The target is an alpha/beta hydrolase from Bacillota.

Target sequence, possibly a single domain of the protein: MSTATVRKERLEFKSGGTACVGYLYGKSTEIPKPCIIMGAGFGGTQDTPSMVAVATAFAQAGFHAFTFDYRNLGESEGEIRQLVSVSDQQEDFMQAIRYIKKHPAVDETRLGL

Starting nanobody, numbered sequentially rather than by an antibody scheme: QVQLVESGGGLVQPGGSLRLSCAASGSGFMFLLMGWYRQAPGEQRESVASMYLPSLTYYADSVKGRFTISRDNAKNTVALQMNSLKPEDTAVYYCHALYFRGGYLYDYWGQGTQVTVSS

In silico complex, binder last:
Amino acid sequence: MSTATVRKERLEFKSGGTACVGYLYGKSTEIPKPCIIMGAGFGGTQDTPSMVAVATAFAQAGFHAFTFDYRNLGESEGEIRQLVSVSDQQEDFMQAIRYIKKHPAVDETRLGL
Amino acid sequence: QVQLVESGGGLVQPGGSLRLSCAASGSGFMFLLMGWYRQAPGEQRESVASMYLPSLTYYADSVKGRFTISRDNAKNTVALQMNSLKPEDTAVYYCHALYFRGGYLYDYWGQGTQVTVSS
């Protein structure tokens, strides 16, 4: 079979004591691939149709794509649901980058945002 | 209307080189992703090379070190330099571009250009 199916792997990482959830899109691979890291727009979540479409398209093209929910949103933890804090979200994004760099399928030297 | 027009295909002997080029006609869109796919008879279309940013490119394992993708964003072109060609590289090569705007993803494909590697 010459074309691998795009797969999603559910992953969790900690940010400021909060468990955030993300999804790594990609095809099966024996070597690490470049990865695009994507947070949702203001107030959004990783499961919006547009984020899923973009992540899937990058995966079809051969990249990995890592989408995630900021704290308080979607599948990520947070006591005050739907709360948006720019400084908290900046930390969440930075922790997402640090986390996915360690994933064996991701080439840590080739990350895009 | 956006159209992708490929050029540069042809017949070449093993070990030879070809350079494919693809130009996007129409307005000066900035594409999110441009790249090349190929399809051999009886096989599914596969991604060969794609470029998001100059420093962020993908190559299929079978072409790494032999093929080089490049983009000219001012001209909205993408090229594939194919060196050390093998019979296994014989396929129709398709230009592909992604455009994202207003929450919608748009896919564009060229009509394909034949590359044949044969002695």
């Amino acid at each position: 079979m010459s074309t691998a199916t795009v797969r999603k792997e559910r992953l969790e990482f900690k940010s400021g004591g909060t468990a955030c959830v993300g999804y790594l899109y990609g095809k099966s691979t024996e070597i690490p691939k470049p990865c695009i890291i994507m947070g949702a727009g203001f107030g959004g979540t990783q499961d919006t149709p547009s984020m899923v479409a973009v992540a899937t398209a990058f995966a079809q093209a051969g990249f990995h794509a890592f989408t995630f929910d900021y704290r308080n949103l979607g599948e990520s933890e947070g006591e005050i649901r739907q709360l948006v804090s720019v400084s908290d979200q900046q930390e969440d994004f930075m922790q997402a980058i640090r986390y996915i760099k360690k994933h064996p399928a991701v080439d840590e030297t080739r990350l895009g945002l | 209307q956006v159209q992708l027009v490929e050029s540069g295909g042809g017949l070449v002997q093993p070990g030879g080189s070809l350079r494919l080029s693809c130009a996007a006609s129409g307005s000066g869109f900035m594409f999110l992703l441009m790249g090349w796919y190929r399809q051999a008879p009886g096989e599914q279309r596969e991604s060969v090379a794609s470029m998001y940013l100059p420093s962020l490119t993908y190559y299929a394992d079978s072409v790494k070190g032999r093929f080089t993708i490049s983009r000219d964003n001012a001209k909205n072109t993408v090229a594939l330099q194919m060196n050390s060609l093998k019979p296994e590289d014989t396929a129709v090569y398709y230009c592909h571009a992604l455009y994202f705007r207003g929450g919608y993803l748009y896919d564009y494909w060229g009509q394909g250009t034949q590359v044949t590697v044969s002695s």

All structures and outcomes here are computed predictions, and none has been checked by measurement.

Design 1 makes the binder mutations Y52W+Y58K+L98I. In CDR2, Tyr52 lies against target Ile36, Phe58 and Phe63 and hydrogen-bonds to the Leu113 backbone, while Tyr58 meets target Lys33, Ala61, Gly62 and Phe63. In CDR3, Leu98 touches target Ala57. Would this variant be preferred over the starting nanobody, our reference?

Result: No, the reference is predicted to bind far better. The variant cannot be placed reliably on the target. Tryptophan may crowd its site, or lysine may repel target Lys33, but no single mutation can be blamed.

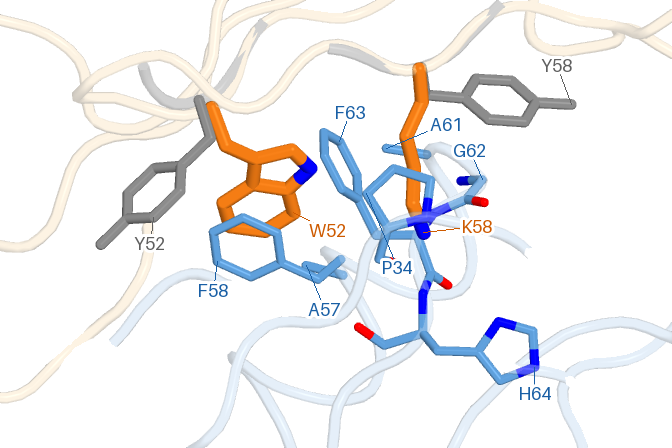
Y52W+Y58K laid onto the reference pose near target Pro34, Phe58 and Phe63, with old side chains gray, new ones orange and target residues blue. The close-ups each come from a single predicted structure, whose polar contacts are dashed; a bond that most other predictions lack is treated as absent in the text.

Design 2 tries D107N, at a CDR3 aspartate with no lasting target contact. How is the thermodynamic favorability of binding affected?

Result: It is predicted to go up, and this design becomes the reference. Asn107 makes no steady contact either, so the contacts do not explain the gain. Removing a negative charge might act indirectly.

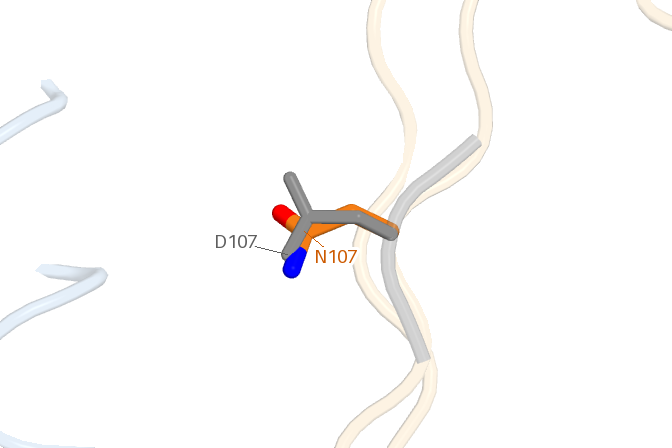
D107N, with no target residue close enough to draw.

Design 3 combines S55K+T57S in CDR2. Ser55 grazes target Arg110, and Thr57 hydrogen-bonds to that arginine through its own backbone. Is binding impaired?

Result: No, predicted binding is preserved, and the reference stays. Lys55 still only brushes the arginine, and Ser57 keeps the hydrogen bond, presumably because a backbone bond has no need of threonine's methyl group.

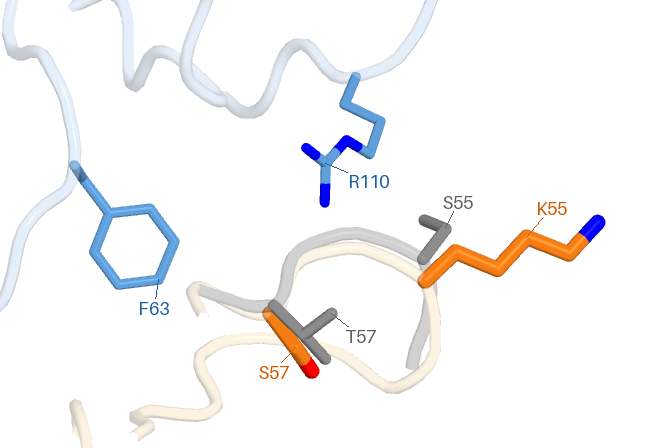
S55K+T57S beside target Phe63 and Arg110.

Design 4 is L32I+L98F. Leu32 in CDR1 rests on target Phe58, and Leu98 on target Ala57. Which direction does binding move?

Result: Nowhere much; the prediction stays flat, and neither mutation is kept. Ile32 holds the same contact, while Phe98 reaches both target Ala57 and Phe58. New hydrogen bonds appear elsewhere, but binder Leu105 loses target Val54, so gains and losses may cancel.

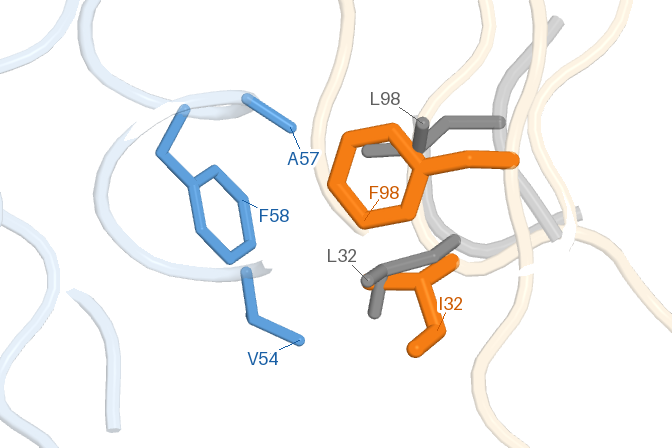
L32I+L98F with target Val54, Ala57 and Phe58.

Design 5 makes Y104R, at a CDR3 tyrosine without a steady partner on the target. Would it be preferred over the reference?

Result: No; neither is predicted to bind better, so the reference stands. Arg104 also finds no partner, which probably explains why trading a ring for a charge matters so little.

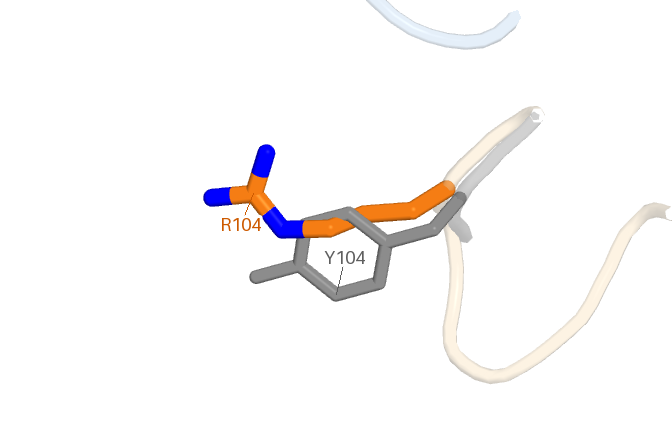
Y104R, with no target residue within drawing range.

Design 6 introduces S50R in CDR2, where the binder's small Ser50 sits against target Phe63. What happens to the favorability of binding?

Result: It falls steeply in the prediction, and we keep serine. No trustworthy bound arrangement emerges. Because this mutation comes alone, the loss belongs to it: a long, charged side chain probably cannot fit beside the target's nonpolar ring.

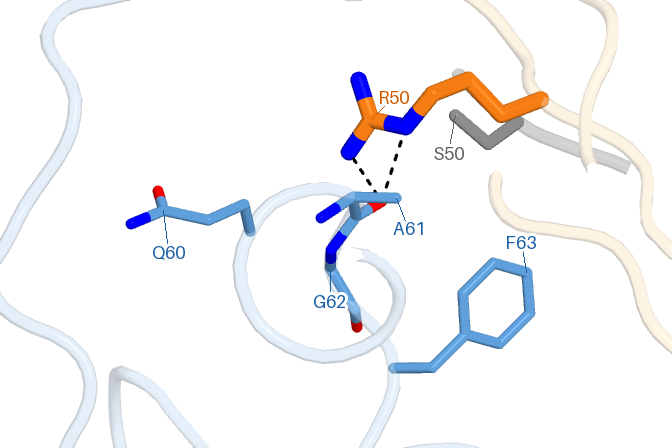
S50R near target Gln60, Ala61, Gly62 and Phe63.

Design 7 carries L33F+S50K+F100L. Leu33 in CDR1 contacts target Phe58 and Phe63, binder Ser50 shares that Phe63, and Phe100 in CDR3 covers the target's Ser50 and Val54. Is binding impaired?

Result: Yes, predicted binding is severely impaired, and the variant is dropped. There is no dependable pose to inspect. Lysine at binder position 50 is a natural suspect, given the arginine result, though the other mutations may contribute.

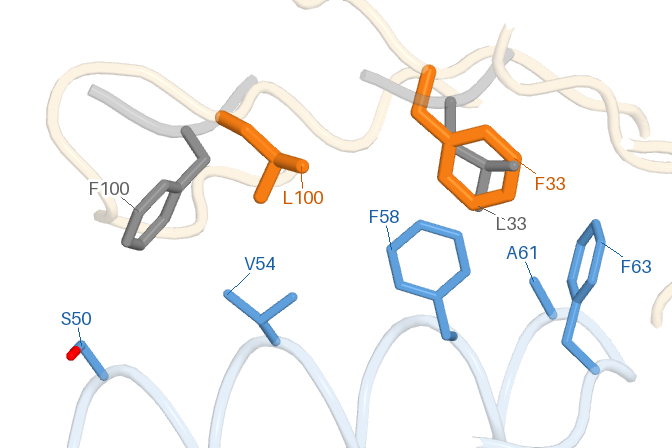
L33F+F100L laid onto the reference pose, with target Ser50, Val54, Phe58 and Phe63.

Design 8 tests Y58S, removing a ring that in the current reference lies over target Ala61, Gly62 and Phe63. Which way does binding move?

Result: Computed binding stays about level, and the reference keeps its tyrosine. Ser58 still touches target Gly62 and Phe63 and hydrogen-bonds to the Gly62 backbone. The backbone of binder Tyr59 gains a hydrogen bond to target Lys33, and binder Asp61 gains one to target Thr29. These polar contacts may make up for the missing ring.

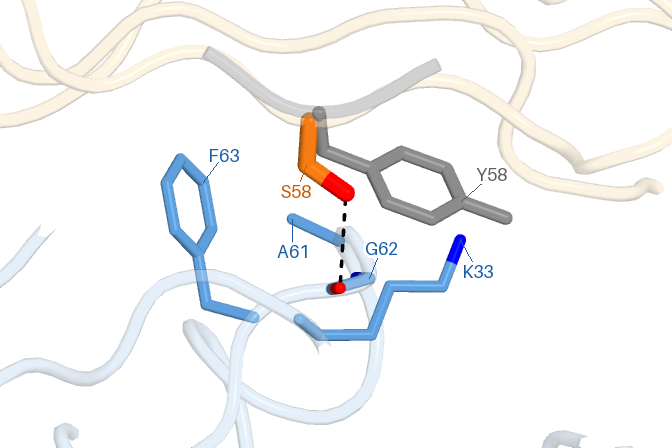
Y58S with target Lys33, Ala61, Gly62 and Phe63.

Design 9 alters CDR3 with F100L+G103S+Y104R. Phe100 contacts target Ser50 and Val54, Gly103 skims that same serine, and Tyr104 has no regular contact. Would this variant be preferred for engaging the target?

Result: No; it is expected to bind about as well as the reference, which remains. Leu100 retains only target Val54, the other two positions engage no more than before, and binder Leu56 picks up target Gly112. An aromatic ring at position 100 appears dispensable.

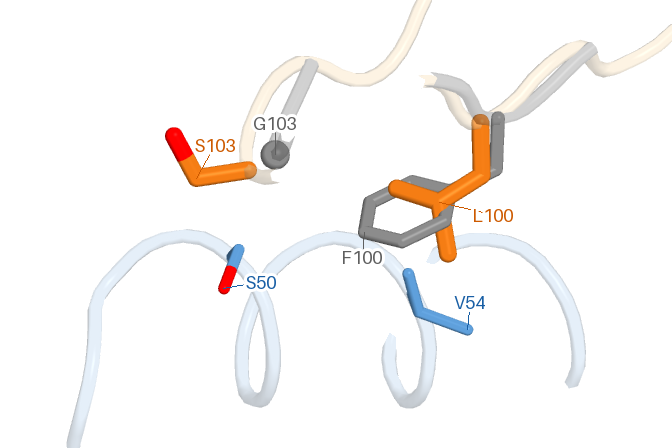
F100L+G103S beside target Ser50 and Val54.

Design 10 pairs P54S+F100L. Pro54 in CDR2 makes no steady contact, and Phe100 again starts against target Ser50 and Val54. How is the favorability of binding affected?

Result: It rises in the prediction, and both mutations join D107N in the reference. Ser54 has no steady contact, and Leu100 touches only target Val54. Elsewhere, binder Leu56 gains target Phe63, binder Leu98 gains target Phe58, and binder Thr57 adds a hydrogen bond to target Arg110. Replacing proline may let CDR2 settle differently, but neither mutation is tested alone.

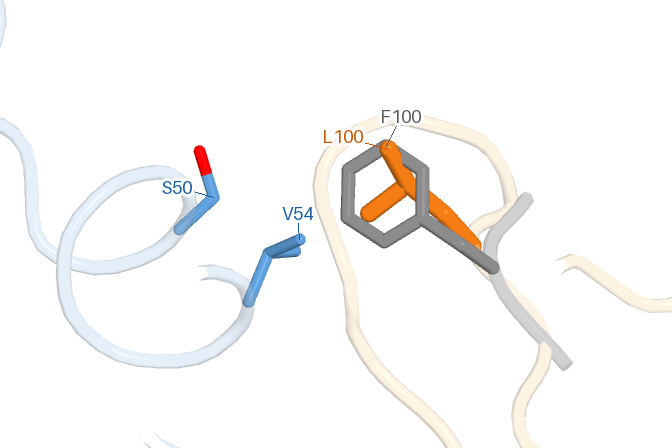
F100L with target Ser50 and Val54.

Design 11 is Y52F+Y58K+G103P. Tyr52 nestles among target Ile36, Phe58, Phe63 and Gly112 and hydrogen-bonds to the Leu113 backbone. Tyr58 covers target Ala61 through Phe63, and Gly103 brushes target Ser50. Does binding suffer?

Result: Yes, modelled binding is far worse, and the reference is unchanged. With no credible pose, we can only infer why. Phenylalanine lacks tyrosine's hydrogen-bonding hydroxyl, and proline may distort CDR3. As in design 1, Y58K accompanies a mutation of Tyr52, so their effects cannot be separated.

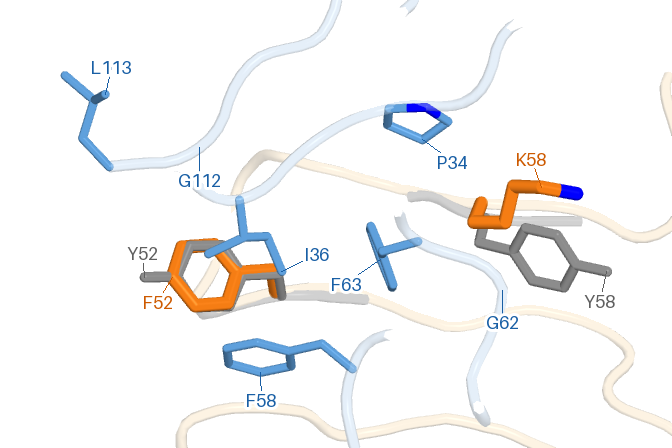
Y52F+Y58K among target Ile36, Phe58, Phe63 and Leu113.

Design 12 brings L53R+T57P+R101S. Leu53 in CDR2 and Arg101 in CDR3 lack steady contacts, whereas Thr57 hydrogen-bonds to target Arg110 through both backbone and side chain. Which direction does binding move?

Result: Upward, by prediction, and all three mutations enter the reference. Arg53 just reaches target Leu113, and Ser101 has no lasting contact. Pro57 gives up the hydrogen bonds and lightly touches target Pro34, Phe63 and Arg110. These contacts do not account for the gain, and we cannot assign it to one mutation.

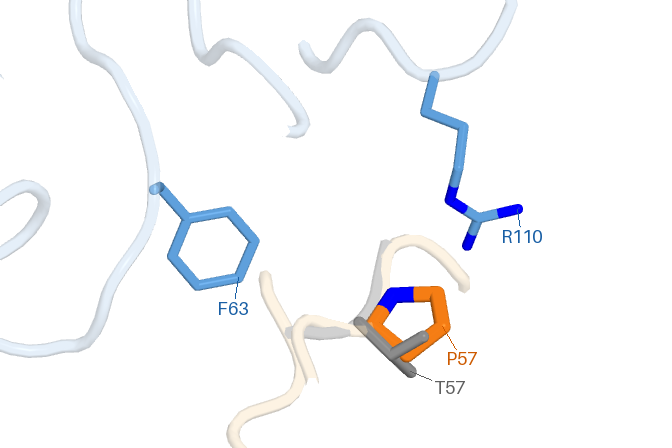
T57P beside target Phe63 and Arg110.

Design 13 makes L32N+P57L+L105M. Leu32 leans on target Phe58, Pro57 grazes target Pro34, Phe63 and Arg110, and Leu105 in CDR3 meets target Ala53 and Val54. Would this variant be preferred over the reference?

Result: No; predicted binding is about equal, and nothing is carried forward. Asn32 loses its contact, and Leu57 touches as lightly as proline. Met105 extends along the target helix to Ala57, which binder Leu98 releases, and binder Tyr37 gains a hydrogen bond to the target's Ala61 backbone. Contacts seem to be redistributed with little net effect.

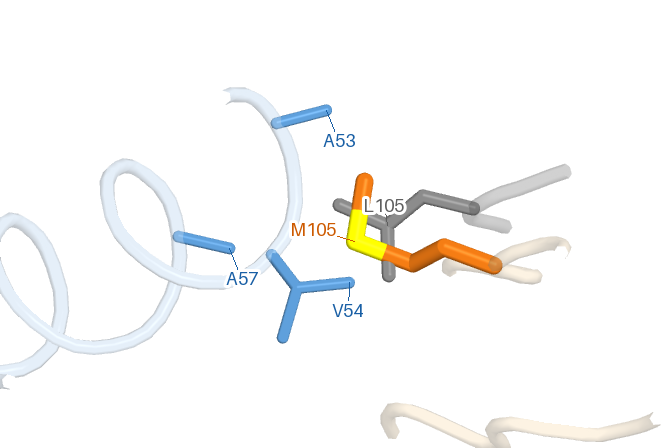
L105M with target Ala53, Val54 and Ala57.

Design 14 tries L56I in CDR2, where leucine fits against target Pro34, Phe63, Arg110 and Leu111. How does swapping it for its isomer affect the favorability of binding?

Result: It is predicted to go down, so leucine stays. Ile56 keeps target Arg110 and Leu111 but loses Pro34 and Phe63. Isoleucine branches closer to the backbone and probably cannot span these target loops as leucine does, despite its equal size.

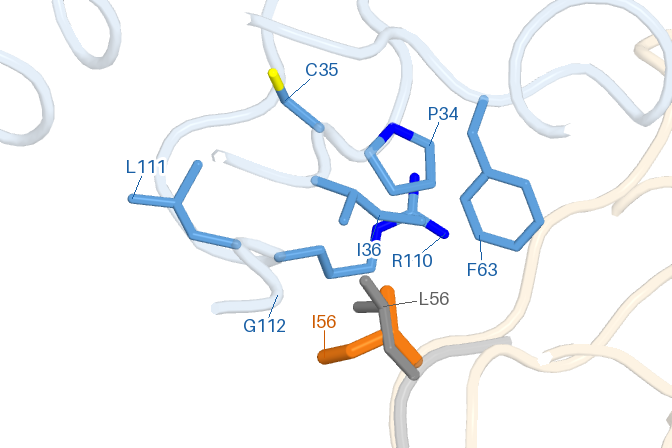
L56I among target Pro34, Phe63, Arg110 and Leu111.

Design 15 combines L32I+S50Y. Binder Leu32 touches target Phe58, and binder Ser50 touches target Phe63. Is binding impaired?

Result: Yes, it is predicted to weaken, and the reference holds. Ile32 keeps its contact, and Tyr50 meets target Ala61 as well as Phe63. The binder's framework gains contacts, but Leu98 loses target Ala57 and Phe58, and Leu105 loses target Ala53. Since L32I is tolerated in design 4, the likelier cause is the bulky tyrosine tilting CDR3 away from the target helix.

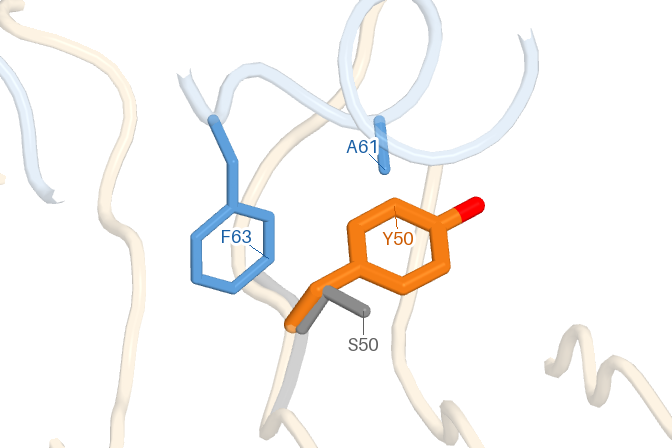
S50Y against target Ala61 and Phe63.

Design 16 makes M30R+S54G+Y104R, one mutation in each CDR, all at residues without steady target contacts. Which way does binding move?

Result: It stays essentially flat in the prediction, and the reference is retained. Binder Tyr58 gains target Lys33, but none of the new residues engages the target consistently, which probably explains the tolerance.

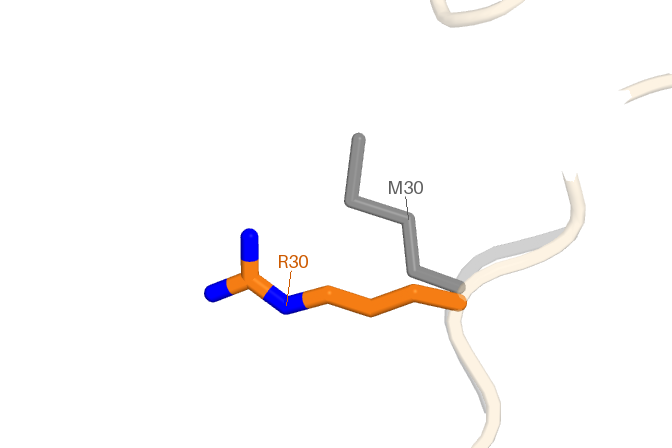
M30R, with no target residue near enough to show.

The best design overall is design 12, which carries L53R+P54S+T57P+F100L+R101S+D107N relative to the start. It is predicted to bind far better than the starting nanobody, with moderate confidence in the modelled interface.

Final sequence: QVQLVESGGGLVQPGGSLRLSCAASGSGFMFLLMGWYRQAPGEQRESVASMYRSSLPYYADSVKGRFTISRDNAKNTVALQMNSLKPEDTAVYYCHALYLSGGYLYNYWGQGTQVTVSS

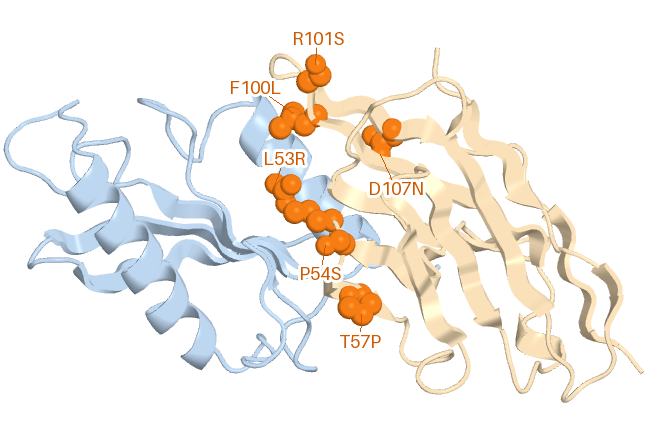
The whole final complex, with the target pale blue, the binder pale orange and side chains that differ from the start as orange spheres.

What, then, does this target want from a binder? The predictions favor a largely nonpolar surface fitted around target Phe58 and Phe63. Binder Leu33 and Tyr52 contact both rings, and Tyr52 also hydrogen-bonds to the target's Leu113 backbone. Keeping both is prudent, although their replacements are tested only in combination. The clearest preferences are for a small residue at binder position 50 and for leucine over isoleucine at 56. Framework Ser47 adds a hydrogen bond to the target's Ala61 backbone.

Along the target helix from Ala53 to Phe58, the favored design places hydrophobic side chains at binder positions 98, 100 and 105, where leucine appears sufficient. Binder positions 32 and 58 contact the target but allow some variation, with serine serving about as well as tyrosine at 58. The predicted gains come mostly from mutations at the edge of the interface or away from it, including the replacement of Asp107 with neutral asparagine. The predictions argue against bulky or positively charged residues at binder position 50, branching near the backbone at 56, and replacing Tyr52 while putting lysine at 58.